Researcher: The target is phosphatidylethanolamine-binding protein from Alphaproteobacteria.

Target sequence: MRLTSQAFAPGAWIPVRHTCDGTNVSPPLAWADPPAATRSFVLVCSDPDAPGRTWYHWGIYDIPPEARGLSENWSPMRSFPPQAINDFRRRGYGGPCPPRGAPSHHYHFRLYALRVSQLGLGAGALCPDVEAAARMQAIDSCELIGLYGRGQREP

Starting minibinder: MLEYYLDGNLLRIIIRYRDSRGREQQWNQAVEVDPANISPAELERIAREYYAGFEEARRRNGDFF

Modelled complex:
């Protein structure tokens, strides 16, 4: 299984439009070659470089097994698939916003293919709980890593 | 400080704050909405919830996200 974005290559800088310095909308994502037994997907975006803890930027779960991507600017107002509460205490995507002058952070977009059609999580599920539940049901996973730093943008 | 406005089908939210070094910074968010089916009060409610969440995130983690 493979996860990509038309907005940035693996290990490249995340475009400013997908960060707090731009419009802060989700990047377009696409995936390929999921296991045939896949019943749903989970996508999580997190920053393990945040001091003291992993910072969760996005969680979306119970994604249908026929899905092969998420379009740019995936609205938090959509009722399905369900979206978790991120660490900005909002449903949906909240993009990179690292401290100015610090080294760039690594933003991990992780995709899990699950053996179940739904996680059974209630309203207000938190991103780390979604990811923990996804790992228990995963039959495959992959990731896409992007970089971002405020005030040190390369090309 | 919280500003927000409707730009077509996008609710644009702007939060101005001072970072841990005292520098003026801006946090931006766009949220897709249906402009024909959303009231000014609902736009304000959404924007204020983003503001409250961002301020809580800053209290818990400074400006490190």
């Amino acid at each position: 299984m493979r996860l990509t974005s038309q907005a940035f290559a693996p290990g490249a800088w995340i475009p400013v439009r997908h960060t707090c310095d731009g419009t802060n909308v989700s990047p377009p994502l696409a995936w390929a070659d999921p296991p045939a037994a896949t019943r749903s997907f989970v996508l999580v975006c997190s920053d393990p470089d945040a001091p003291g803890r992993t910072w969760y930027h996005w969680g979306i779960y119970d994604i249908p097994p026929e899905a092969r991507g998420l379009s740019e600017n995936w609205s938090p107002m959509r009722s399905f698939p369900p979206q978790a509460i991120n660490d900005f205490r909002r449903r949906g995507y909240g993009g990179p916003c690292p401290p100015r002058g610090a080294p760039s952070h690594h933003y991990h977009f992780r995709l899990y293919a699950l053996r179940v059609s739904q996680l059974g999580l209630g309203a207000g599920a938190l991103c780390p709980d979604v990811e923990a539940a996804a790992r228990m049901q995963a039959i495959d996973s992959c990731e896409l890593i992007g970089l971002y730093g405020r005030g040190q943008r390369e090309p | 400080m919280l500003e927000y406005y409707l730009d077509g089908n996008l609710l644009r939210i702007i939060i101005r704050y001072r970072d841990s070094r005292g520098r003026e910074q801006q946090w931006n968010q766009a949220v897709e909405v249906d402009p024909a089916n959303i009231s000014p009060a609902e736009l304000e409610r959404i924007a204020r919830e983003y503001y409250a969440g961002f301020e809580e995130a800053r209290r818990r983690n400074g400006d490190f996200f």

Modeller: All the structures and outcomes here are computed predictions, untested by experiment.

Researcher: The first trial is F64N, in a binder loop where phenylalanine rests against the target's P51 and P99. What happens?

Modeller: Predicted binding is stronger, and this becomes the template for further substitutions. Asparagine keeps the P51 contact, while binder D63 takes over at P99 and binder R60 gains a salt bridge to target D87. A smaller, polar residue may let the loop settle better.

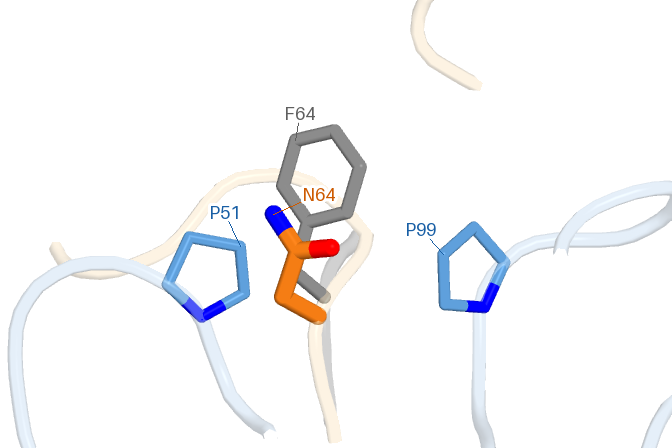
F64N beside target P51 and P99, with the old side chain gray, the new one orange and target residues blue. The close-ups each come from a single predicted structure, whose polar contacts are dashed; a bond that most other predictions lack is treated as absent in the text.

Researcher: That asparagine touches target P51. What about N64Y?

Modeller: It is predicted to bind more weakly, so N64 stays. Tyrosine loses P51 and only grazes target P99, suggesting that a bulky ring fits this loop poorly.

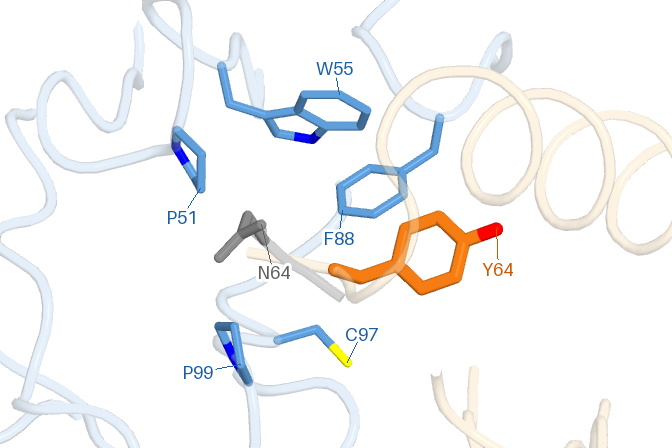
N64Y with target P51, W55, F88, C97 and P99.

Researcher: On the binder's helix, Y50 lies against target R90. How does Y50E fare?

Modeller: Predicted binding is essentially unchanged, and the template keeps tyrosine. Glutamate forms a salt bridge with R90, but binder E49 loses its own, among other shifts. The acids may simply trade places as the arginine's partner.

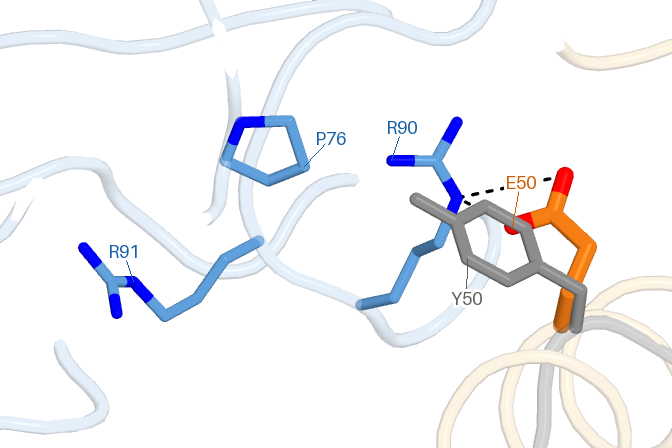
Y50E with target P76, R90 and R91.

Researcher: Next come I14T, Q25N and N64L together. In the binder's strands, I14 has no lasting target contact and Q25 hydrogen-bonds to target R100. Binder N64 touches target P51.

Modeller: The calculation disfavors the set, so it is dropped. N25 hydrogen-bonds to target R100 and R150, L64 touches target P51 and P99, and T14 still has no steady partner. Binder R60 loses its bridge to target D87, which may matter, but no single substitution can be blamed.

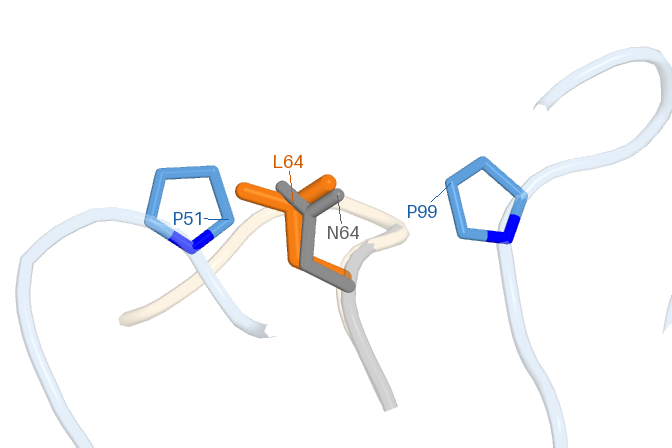
N64L with target P51 and P99.

Researcher: What does E32L do? This glutamate, on the binder's third strand, only brushes target N73, S75 and M77.

Modeller: Predicted binding is far weaker, and E32 stays. The variant cannot be placed reliably on the target. Such light contacts don't explain so large a loss, though leucine may be ill suited to the polar N73 and S75.

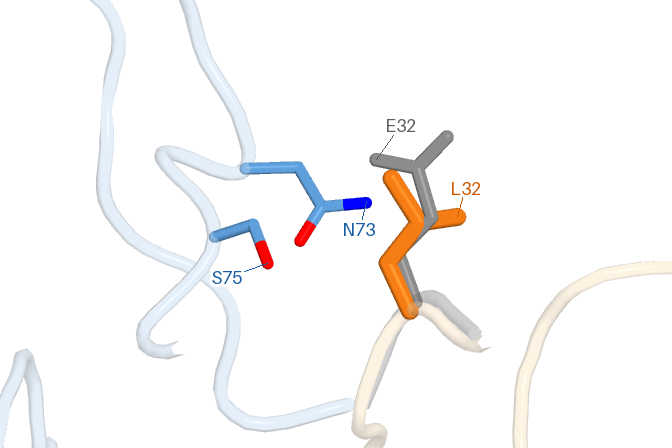
E32L overlaid on the template's pose, with target N73 and S75.

Researcher: Consider N28M, Y50E and A57Y. Binder N28 hydrogen-bonds to target C20 and N24, Y50 leans on target R90, and A57 sits against target W55 and F88.

Modeller: Together they are predicted to be very harmful, and none is kept. No dependable bound structure emerges. Y50E was neutral alone, so suspicion falls on the others: methionine cannot reproduce asparagine's side-chain hydrogen bond to the C20 backbone, and tyrosine may crowd the space alanine occupies.

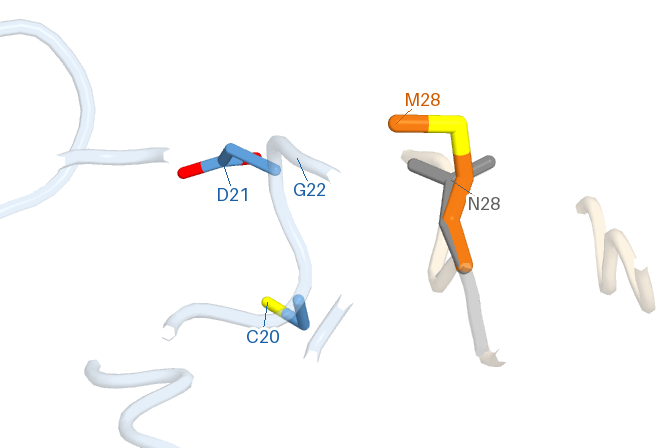
N28M overlaid on the template's pose, with target C20, D21 and G22.

Researcher: And N28M with Q25H and E56T? Besides N28's hydrogen bonds, this involves Q25's bond to target R100 and E56's salt bridge from the helix to target R89.

Modeller: This combination is strongly disfavored by the calculation, leaving the template as it is. Its placement is uncertain too. The shared N28M is a plausible cause, but it is never tried alone, and removing E56's charge could also hurt.

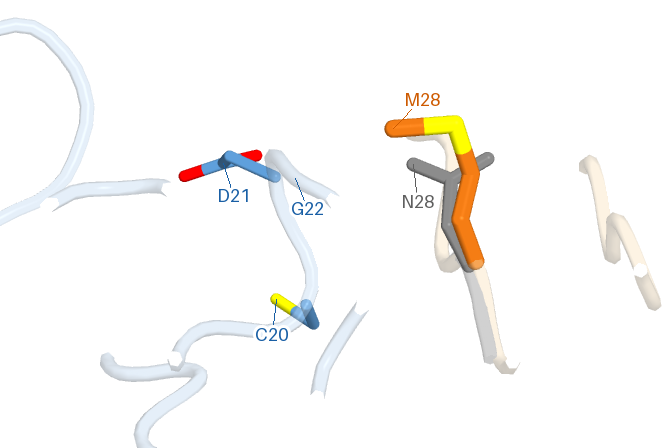
N28M superimposed on the template's pose, near target C20, D21 and G22.

Researcher: Binder E49, on the helix, forms a salt bridge with target R90. What follows from E49Y?

Modeller: Much weaker predicted binding, so glutamate remains. There is no trustworthy arrangement to inspect, but a large neutral ring cannot supply the negative charge that R90 probably needs nearby.

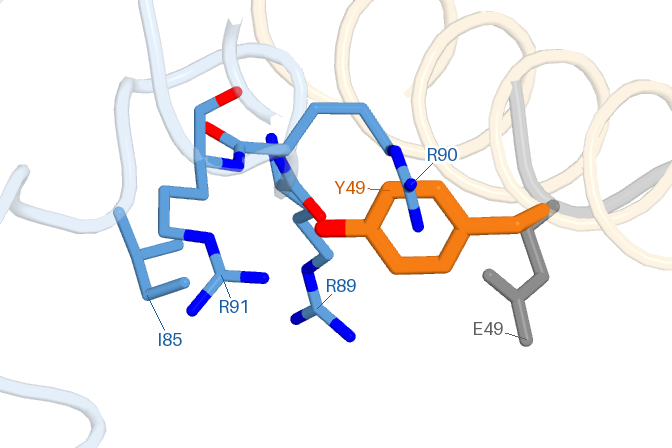
E49Y overlaid on the template's pose, with target I85, R89, R90 and R91.

Researcher: Back in the binder's loop, D63 touches target P99. What about D63V?

Modeller: It is predicted to be harmless but brings no gain, and is not carried forward. Valine meets target P51 and binder N64 reaches target W55, while binder F65 lets go of target C97 and binder R60 of target D87. The gains and losses seem to cancel.

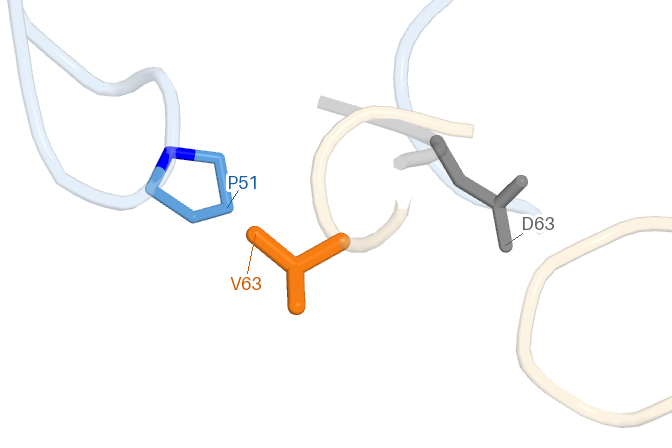
D63V near target P51, with the old binder overlaid on the new pose.

Researcher: Now Q25D, A30G and N61Q. Binder Q25 hydrogen-bonds to target R100, A30 pairs backbone to backbone with target T23, and N61, on the helix, rests on target W55.

Modeller: This design is predicted to bind more tightly and becomes the template. D25 forms salt bridges with target R100 and R150, G30 keeps the backbone pairing, and Q61 holds W55 while hydrogen-bonding to the backbone of target P51. Binder R12, Q29 and E32 gain contacts with target T23, Y93 and N73 respectively, although binder Y17 and Q26 lose their bonds to R150. Charge pairing and glutamine's longer reach may both help, but their shares cannot be separated.

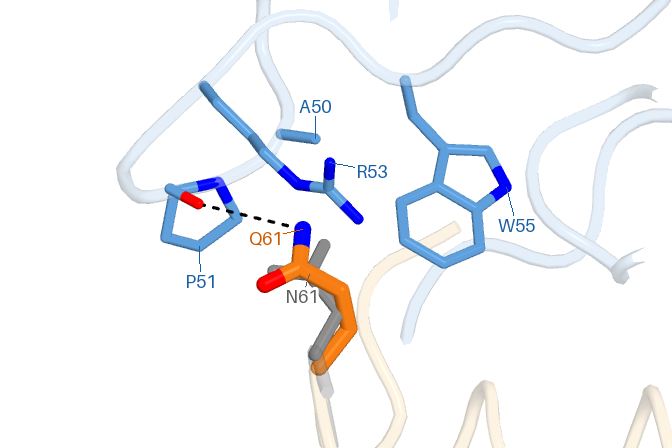
N61Q with target A50, P51, R53 and W55.

Researcher: With D25 bridging target R100 and R150, what does D25Y do?

Modeller: Predicted binding weakens, and D25 stays. Tyrosine still lies against R100, but the salt bridges vanish, as do binder R12's contact with target T23 and binder F65's bond to target H57. The arginines appear to prefer an acid here.

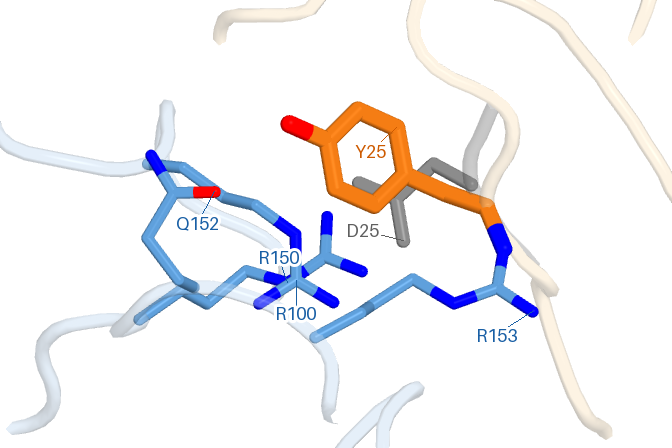
D25Y with target R100, R150, Q152 and R153.

Researcher: Y50W changes the ring lying against target R90. Does that matter?

Modeller: The calculation finds little difference, so the template keeps Y50. Tryptophan holds R90 and also touches target F88, while binder R12 leaves target T23. Tyrosine, glutamate and tryptophan all reach R90, which may explain this position's tolerance.

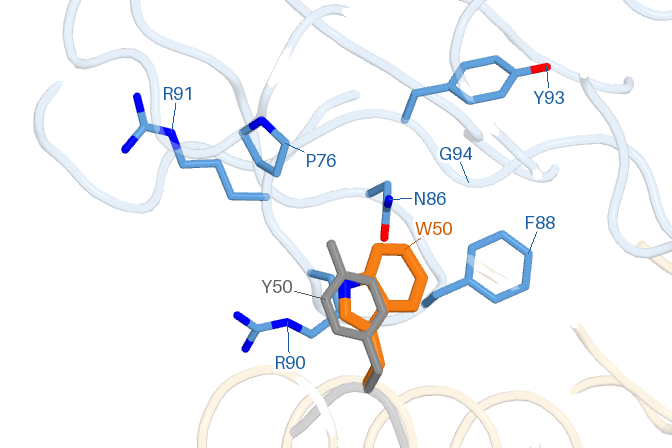
Y50W with surrounding target residues, including F88, R90 and Y93.

Researcher: On the third strand, binder Q29 hydrogen-bonds to target N24 and to the backbones of N24 and Y93. How about Q29K?

Modeller: It is predicted to bind far more weakly and is set aside. The bound position is unresolved. Glutamine's amide both donates and accepts hydrogen bonds, whereas lysine only donates, so it probably cannot sustain that network.

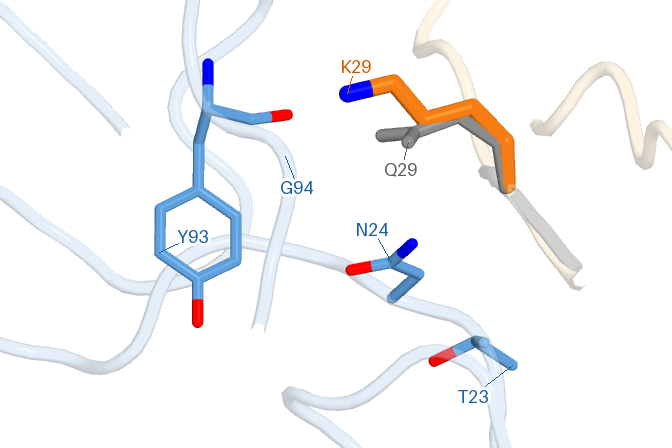
Q29K overlaid on the template's pose, with target T23, N24, Y93 and G94.

Researcher: E49D shortens the acid paired with target R90. What is the result?

Modeller: Predicted binding holds steady, and E49 is retained. Aspartate preserves both the contact and the salt bridge. Taken with E49Y, this suggests that charge matters more than exact length.

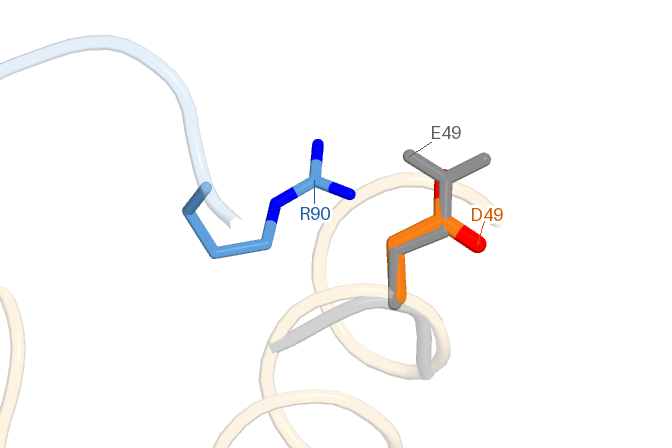
E49D with target R90.

Researcher: What of D25L, V31L and I46P? Binder D25 bridges target R100 and R150, V31 on the same strand touches target P76, and I46 on the helix meets target M77.

Modeller: The calculation heavily disfavors them, and all are discarded. No convincing complex forms in the model. Leucine removes the charge at 25 and proline may disrupt the helix, but the individual effects are unknown.

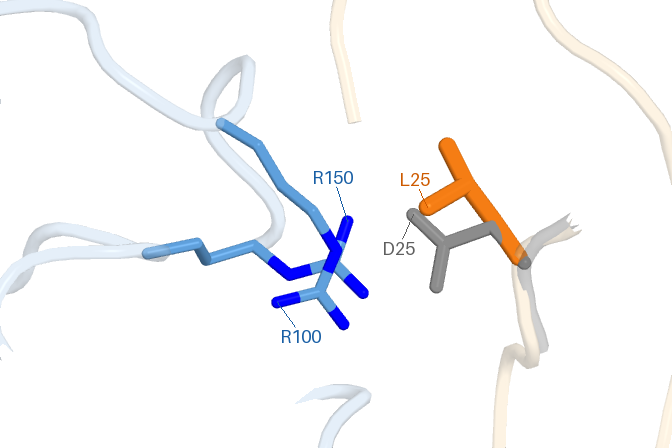
D25L overlaid on the template's pose, with target R100 and R150.

Researcher: And Q29D, at the glutamine that bonds to target N24 and Y93?

Modeller: That is predicted to be very harmful, so Q29 stays. Its contacts cannot be read with confidence. Aspartate is shorter and its side chain cannot donate hydrogen bonds. With either charge disfavored, the neutral amide is probably what fits.

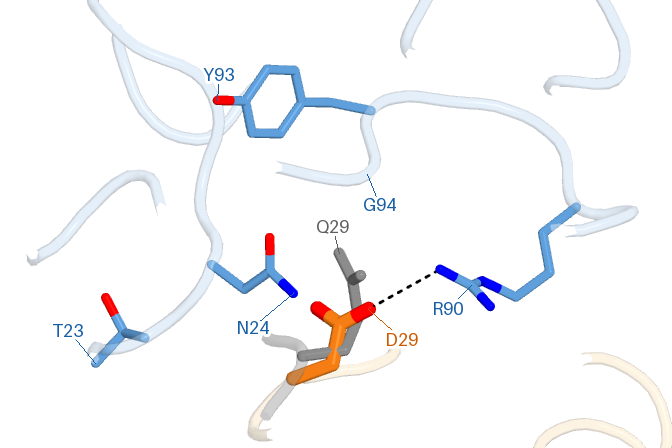
Q29D with target T23, N24, R90, Y93 and G94.

Researcher: Which design comes out best overall?

Modeller: The one carrying Q25D, A30G, N61Q and F64N. Its predicted binding is far stronger than the starting design's, and its interface is modelled with confidence.

Final sequence: MLEYYLDGNLLRIIIRYRDSRGREDQWNQGVEVDPANISPAELERIAREYYAGFEEARRRQGDNF

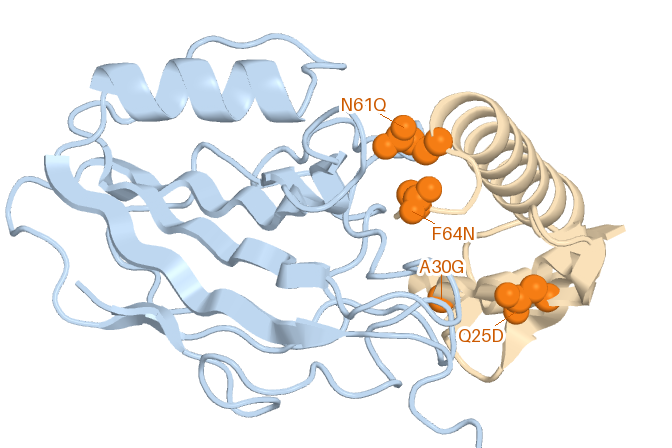
The whole final complex, with the target pale blue, the binder pale orange and side chains that differ from the start as orange spheres.

Researcher: So what does this target want from a binder?

Modeller: The predictions favor a strand whose backbone pairs with target C20 and T23, with glutamine at binder position 29 and probably asparagine at 28. They also favor acids facing the target's arginines: aspartate at 25 for R100 and R150, either acid at 49 for R90, and perhaps glutamate at 56 for R89.

Binder W27, A57 and F65 cover the target's nonpolar C20, W55, F88 and C97, while binder V31 and I46 meet target P76 and M77, and binder Q61 reaches target P51, though none of these is varied alone. Binder position 64 does best with a small polar residue, and positions 50 and 63 tolerate the changes tried.

The calculations argue against a charge at 29, tyrosine in place of the acids at 25 or 49, leucine at 32 and an aromatic ring at 64. Methionine at 28, tyrosine at 57 and proline at 46 are also suspect, but only on the evidence of combined substitutions.